The target is a pyridoxamine 5'-phosphate oxidase family protein from an Anaerolineae bacterium, possibly a single domain of it. Its site is a patch of helix, loop and strand, approached here by a 92-residue helical minibinder.

Target sequence: MLDKLRDQALNTLAAGSTCTLSSSGPAGLQASVIPYRVADHKIYILIPTTSDHLFNLETEPRVILTTPEWQLTGTAAMIEPPPSLLALFTSQETRWQQWVEITPQRIQLEPGPSQPRITVDFQ

Starting binder: MSEEAKRFIAQVKRWFKDLADEHVGKVNAGMPEAEVRDKFRIAEKKLIEMIEKMAEGSDFTDEEKDEVARVVKRNAFGAGAEVKEALEEAAQ

Predicted starting complex, target first:
């Protein structure tokens, strides 16, 4: 049951393409609209190598991803991209970007104005 | 890889070492941690922007540009780690 709810939440995220990334740390509060992809129960993002988000993530890995339809709390790690994901991009698109993997901790879904918020924990 | 790209990569490594040494020196001279972190962040960003502009404006192949970018990412991380270690020692 819980695994089914988690899959449904991630399928909702996978239907979208951009979100707002929020981070905090030595560079202060940072928020940017970014594209994302969902794969293998993780969220993958590309952030410019010069981004203040990366400076924050070195000391504070907790992040929030938001859209009007959902909010995700998770932990970010700077990674080498999985080959299958890297294959979807040209070298020019990724060369000056840093891959970040976000492990979900909690997803809150907003299904509509007259419907209750749905919260899914990933722990 | 061309000799020109190899020489450029060696220069990039020297730039990040110099960046780290400069900011470790500021720590050792007693500059407050918040000021060191902010100055390092700004200087690192400018260095990366300069290297990116130089590499993308060059005749390097895509493979060579990819290697430059990998070296930048590795050495930026290393420089940050050196400065972080110096800040931790100064706090003891």
């Amino acid at each position: 049951m819980l695994d089914k709810l988690r899959d449904q939440a991630l399928n909702t995220l996978a239907a979208g393409s951009t979100c707002t990334l929020s981070s905090s740390g030595p560079a202060g509060l940072q928020a940017s609209v970014i594209p994302y992809r969902v794969a293998d129960h993780k969220i993958y993002i590309l952030i410019p190598t010069t981004s203040d988000h990366l400076f924050n993530l070195e000391t504070e890995p907790r992040v929030i991803l938001t859209t009007p339809e959902w909010q995700l709390t998770g932990t970010a790690a700077m990674i080498e991209p999985p080959p299958s994901l890297l294959a979807l991009f040209t070298s020019q698109e990724t060369r000056w970007q840093q891959w970040v993997e976000i492990t979900p901790q909690r997803i809150q879904l907003e299904p509509g104005p007259s419907q209750p918020r749905i919260t899914v924990d990933f722990q | 890889m061309s000799e020109e790209a190899k020489r450029f990569i060696a220069q990039v490594k020297r730039w990040f070492k110099d960046l780290a040494d400069e900011h470790v020196g500021k720590v050792n001279a007693g500059m407050p941690e918040a000021e060191v972190r902010d100055k390092f962040r700004i200087a690192e960003k400018k260095l990366i922007e300069m290297i990116e502009k130089m590499a993308e404006g060059s005749d390097f192949t895509d493979e060579e540009k990819d290697e430059v970018a990998r070296v930048v990412k590795r050495n930026a991380f290393g420089a940050g780690a050196e400065v972080k270690e110096a800040l931790e020692e100064a706090a003891q």

The binder's second helix lies against target residues T50, D52, F55, R95 and W96, while its third meets the stretch from Q92 to Q97, along with T49. Each variant makes one mutation in the current lead, the best binder so far, beginning with the starting sequence. All structures and outcomes here are computed, not measured.

We begin with K45D. Binder K45, on helix 2, rests against target T50 and forms a salt bridge with D52. Predicted affinity falls sharply. No reliable bound arrangement emerges, probably because the mutation replaces an attractive charge pair with two acids that repel.

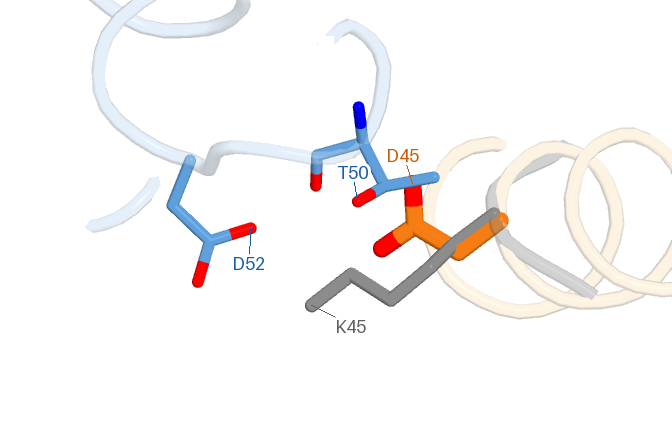
K45D overlaid on the earlier design's pose near T50 and D52, with the old side chain gray, the new one orange and target residues blue. These views use one predicted model apiece and draw its polar contacts as dashes; the description keeps to bonds found in a majority of the models.

E56K reverses a charge farther along helix 2, where the glutamate pairs with target R95 and hydrogen bonds to W96. Binding-wise, this variant is predicted to be severely impaired. Its placement on the target is uncertain. Lysine cannot pair with arginine, and this particular design may have too little support elsewhere to absorb the loss.

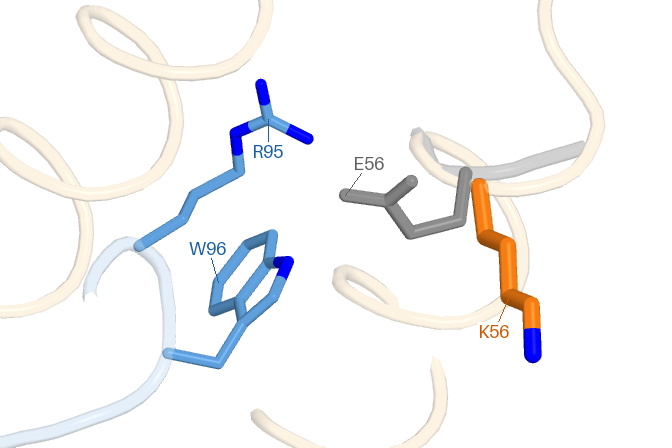
E56K overlaid on the earlier design's pose, beside target R95 and W96.

Next is R37Y, at a helix 2 arginine that only grazes target P26 and F55. With tyrosine present, modelled binding is enhanced, and the variant becomes the current lead. Y37 packs against both residues, and binder F40 also gains contact with F55. A flat aromatic ring plausibly suits these nonpolar surfaces better than a flexible, charged chain.

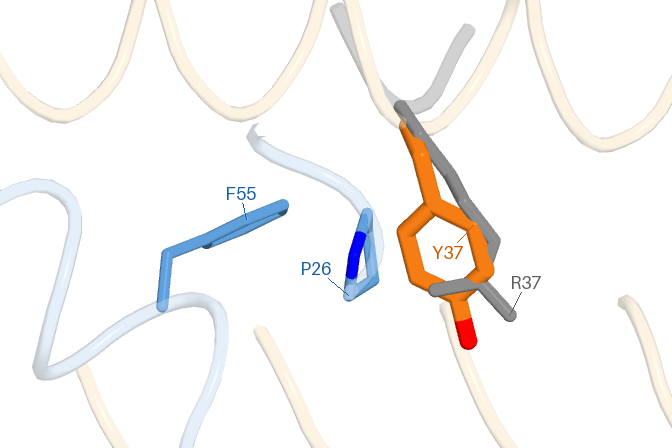
R37Y with target P26 and F55.

A69R enlarges a helix 3 alanine that sits against target R95 and W96. Versus the current lead, this is expected to be a much weaker binder. No convincing complex is obtained. Arginine probably crowds a space that fits a small residue, while bringing positive charge close to R95.

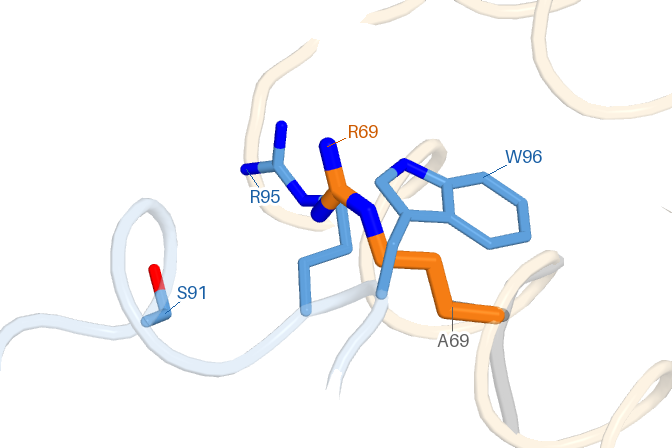
A69R overlaid on the earlier design's pose, near target S91, R95 and W96.

R41K exchanges one basic residue for another on helix 2. The arginine lies against target A27 and F55 and forms a salt bridge with D52. Predicted affinity drops steeply. The binder has no dependable pose, so we can only infer that charge alone is insufficient: arginine's reach and broad, flat tip may matter too.

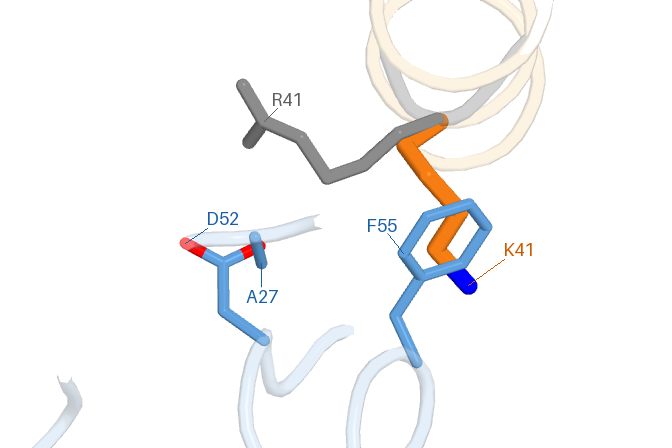
R41K overlaid on the earlier design's pose, near target A27, D52 and F55.

F40L trims the neighboring phenylalanine, which contacts target F55. In binding terms, the variant is computed to be improved, and it takes over as the current lead, carrying R37Y+F40L. Leucine still touches F55. Binder F77 now meets target E58 and M78, although binder E44 comes close to the like-charged E58 and binder D66 loses a hydrogen bond to target S91. The smaller side chain may let the helices settle differently, but these mixed changes offer no clear explanation.

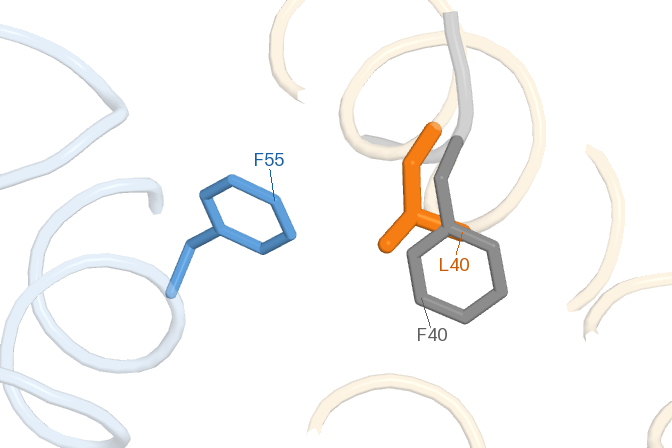
F40L with target F55.

R41A removes most of the side chain that contacts target A27, D52 and F55. In its presence, modelled binding is diminished. Alanine keeps only the F55 contact, so losing the salt bridge and the packing against A27 is the likely cost. It fares less badly than lysine did, but the two start from different leads.

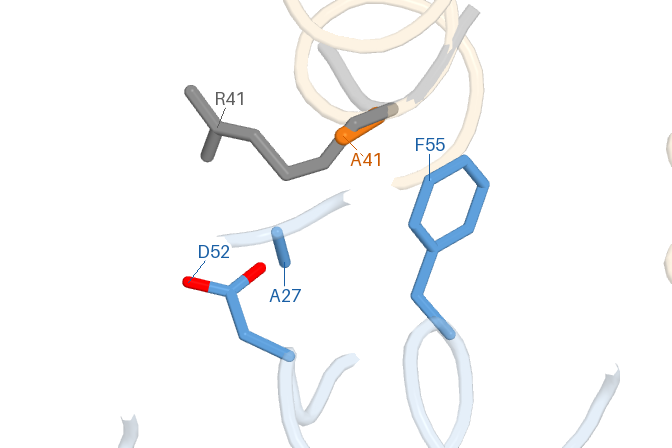
R41A with target A27, D52 and F55.

G80M adds a side chain on helix 3, where glycine just brushes target E58. The variant is predicted to bind about as well as the current lead and is not kept. Methionine reaches target F55 and E58, and the close approach of binder E44 to E58 disappears. There is evidently room here, but the contacts do not reveal why filling it brings no gain.

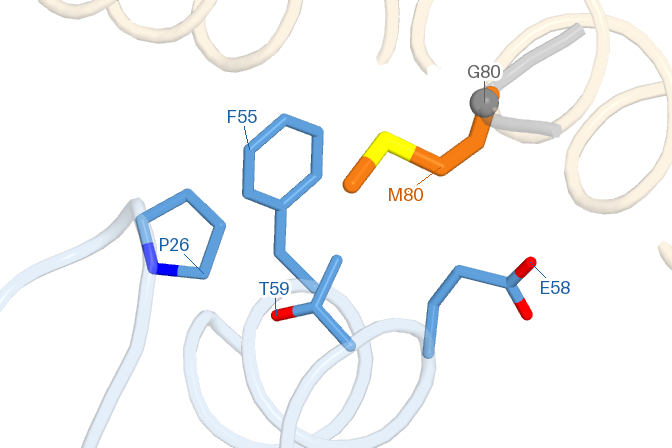
G80M with target P26, F55, E58 and T59.

K65Y replaces a helix 3 lysine that lies against target R95, despite their shared positive charge. Predicted affinity worsens. Tyrosine packs against R95 and W96 and hydrogen bonds to W96, but binder E56 loses its bonds to both. Disturbing those bonds may contribute, as may the awkward fit of a rigid ring. Removing a like-charge contact does not guarantee a benefit.

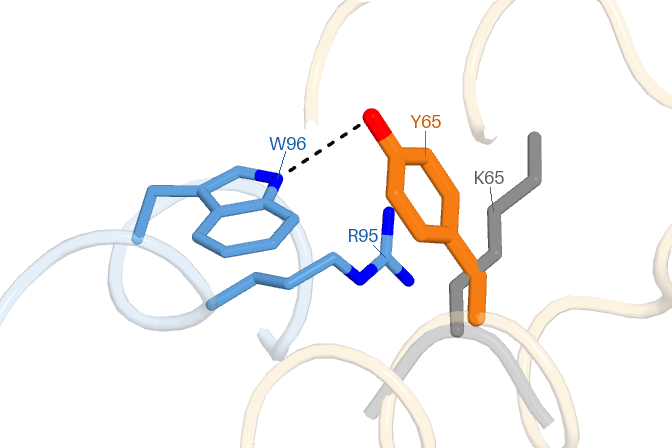
K65Y with target R95 and W96.

I51K alters a helix 2 isoleucine that makes only glancing contact with target W96. As for binding, the prediction is severe impairment. No trustworthy pose results, and so slight a contact hardly explains that. The isoleucine may help hold the binder's own helices together, a role poorly suited to a charged residue.

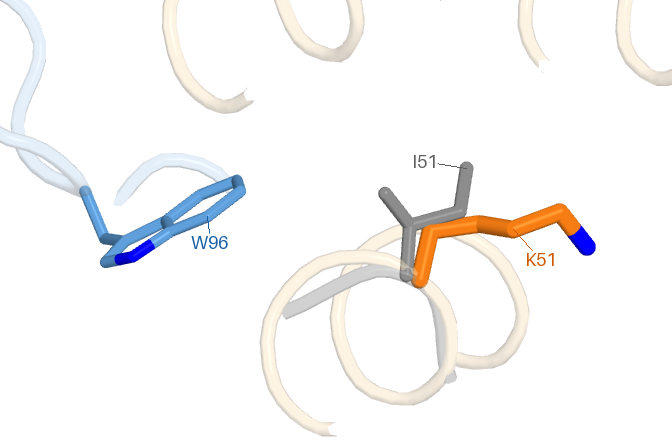
I51K overlaid on the earlier design's pose, near target W96.

E44R reverses the charge of the helix 2 glutamate that sits near target E58. With this mutation, computed binding is enhanced, and R37Y+F40L+E44R becomes the current lead. R44 forms a salt bridge with E58 and lies against F55, so turning repulsion into attraction is the likely reason. Elsewhere, binder A55 meets target W96, D66 regains its bond to target S91, and K73 bonds to the backbone of target T94, while F77 leaves target M78.

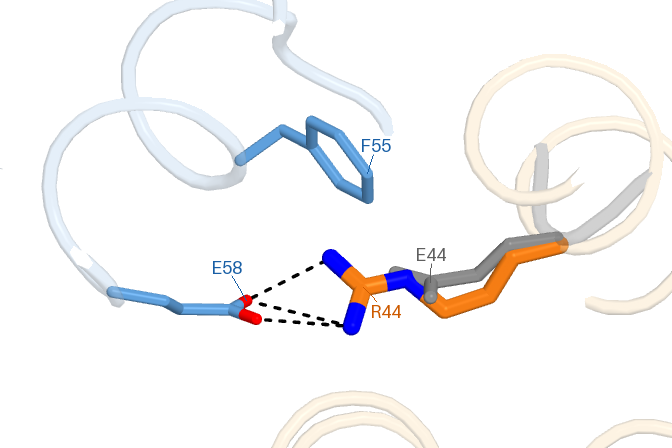
E44R with target F55 and E58.

R41W puts a large aromatic residue in place of the arginine touching target A27, D52 and F55. Against the current lead, it is predicted to be the weaker binder. Tryptophan contacts all three and even hydrogen bonds to D52, but cannot form a salt bridge. Binder I48 also loses target T49, and binder A55 loses W96. Together, the substitutions at 41 suggest a need for both arginine's charge and its shape.

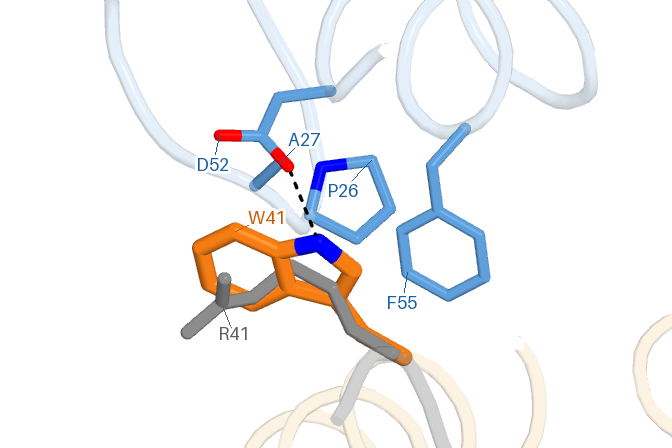
R41W with target P26, A27, D52 and F55.

F77L shrinks a helix 3 phenylalanine resting on target E58. Predicted affinity is roughly maintained, and the lead stays as it is. Leucine touches E58 and target M78, while binder I48 loses contact with target T49. An aromatic ring seems unnecessary at this position.

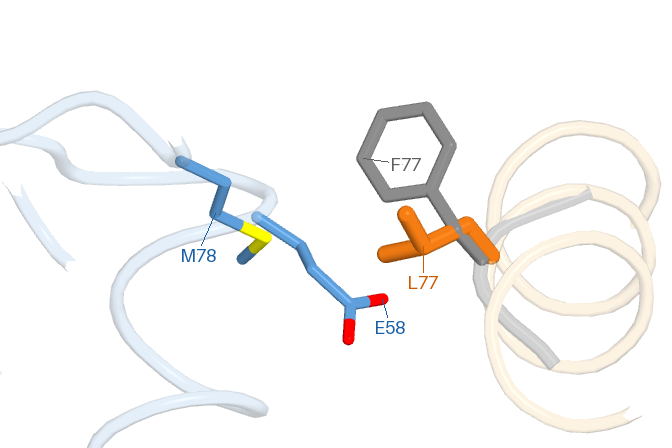
F77L with target E58 and M78.

K84V shortens and neutralizes a helix 3 lysine that contacts target T59. Binding is computed to be essentially unchanged, so the mutation is not carried forward. Valine keeps the T59 contact, although binder A55 parts from target W96. The lysine's charge probably contributes little here.

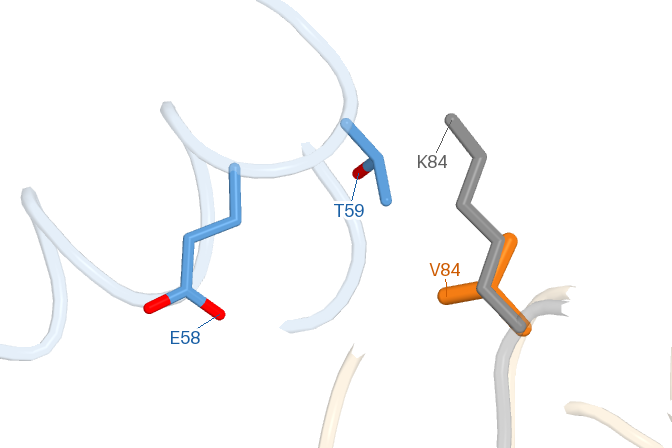
K84V with target E58 and T59.

A69S adds a hydroxyl to the alanine nestled against target R95 and W96. With serine, modelled binding is largely unaffected, and the lead retains alanine. Serine keeps both contacts and hydrogen bonds to the R95 backbone. Binder E56 gains packing against W96, but A55 loses it, and K73 loses its bond to target T94. Set beside A69R, this suggests that the position accepts some polarity provided the residue stays small.

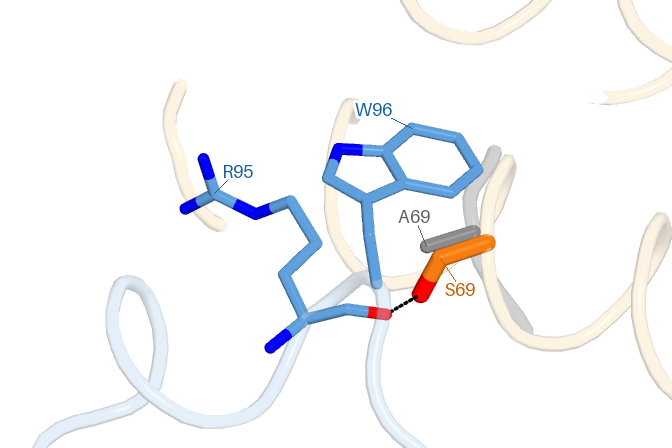
A69S with target R95 and W96.

E52F replaces a helix 2 glutamate that lies against target W96. The variant is expected to bind about as well as the current lead and is set aside. Phenylalanine contacts target T49 and W96, and binder D62 gains a backbone hydrogen bond to R95. However, the binder loses the salt bridge from E56 to R95, the contact of V72 with W96 and the bond from K73 to T94. Gains and losses may simply cancel.

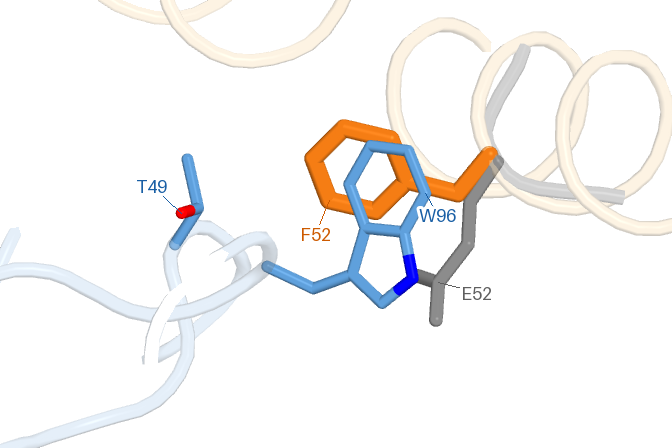
E52F with target T49 and W96.

Y37M changes the tyrosine covering target P26 and F55. Predicted affinity holds about level, and tyrosine stays. Methionine covers the same pair. Binder K84 trades its contact with target T59 for a hydrogen bond to the E58 backbone, and binder A55 loses W96. The earlier gain at 37 therefore probably reflects nonpolar packing more than anything unique to a ring.

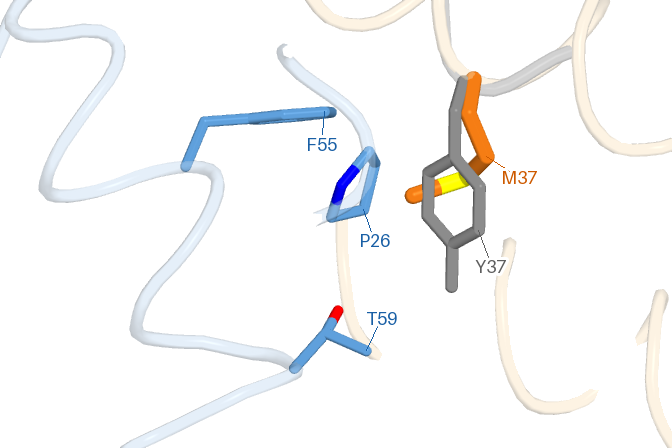
Y37M with target P26, F55 and T59.

E56K is now made in the R37Y+F40L+E44R lead, where the glutamate again bonds to target R95 and W96. Binding-wise, the variant is predicted to be about unchanged, and it is not adopted. Lysine makes no persistent target contact, and binder A55 loses W96. The same mutation was very damaging in the starting design, so the improved contacts around target F55 may now compensate. A mutation's effect depends on the rest of the interface.

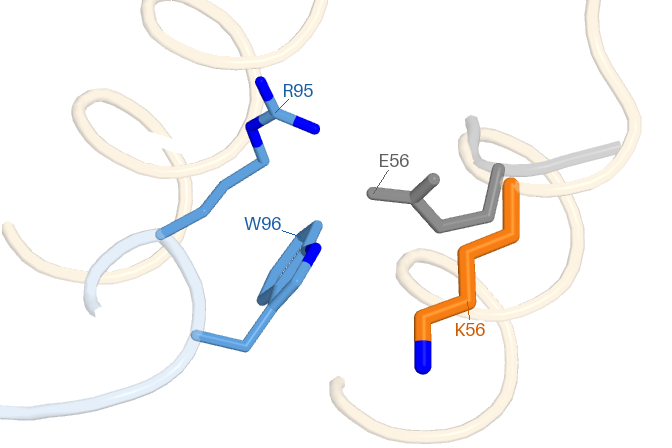
E56K with target R95 and W96.

The best design overall is R37Y+F40L+E44R. It has a confidently modelled interface and is predicted to bind far better than the starting binder.

Final binder: MSEEAKRFIAQVKRWFKDLADEHVGKVNAGMPEAEVYDKLRIARKKLIEMIEKMAEGSDFTDEEKDEVARVVKRNAFGAGAEVKEALEEAAQ

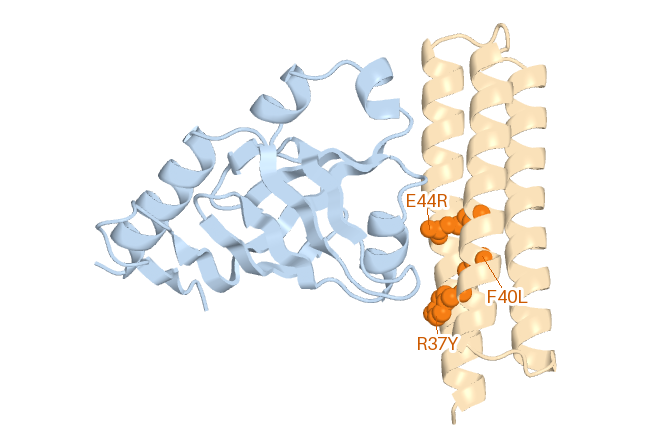
The final complex, with the target pale blue, the binder pale orange and side chains that differ from the start as orange spheres.

What does this target want? Around its P26 and F55, the predictions favor nonpolar packing from helix 2: tyrosine or methionine at binder position 37, and leucine over phenylalanine at 40. Facing its acidic D52 and E58, they favor positive charge, with lysine at 45 and arginine at 41 and 44. Position 41 is especially demanding, since lysine, alanine and tryptophan all lower predicted binding.

Around target R95 and W96, the predictions favor a small residue at binder position 69, either alanine or serine, and lysine over tyrosine at 65. Binder E56, D62 and D66 surround R95 with negative charge, although E56 appears dispensable in the final design. Binder I48, V72 and K73 add contacts whose importance remains untested. Positions 52, 77, 80 and 84 tolerate the substitutions tried without a clear gain.

The predictions argue against acids facing target D52 or E58, a large basic residue at binder position 69, and lysine in place of binder I51, even though that isoleucine scarcely reaches the target.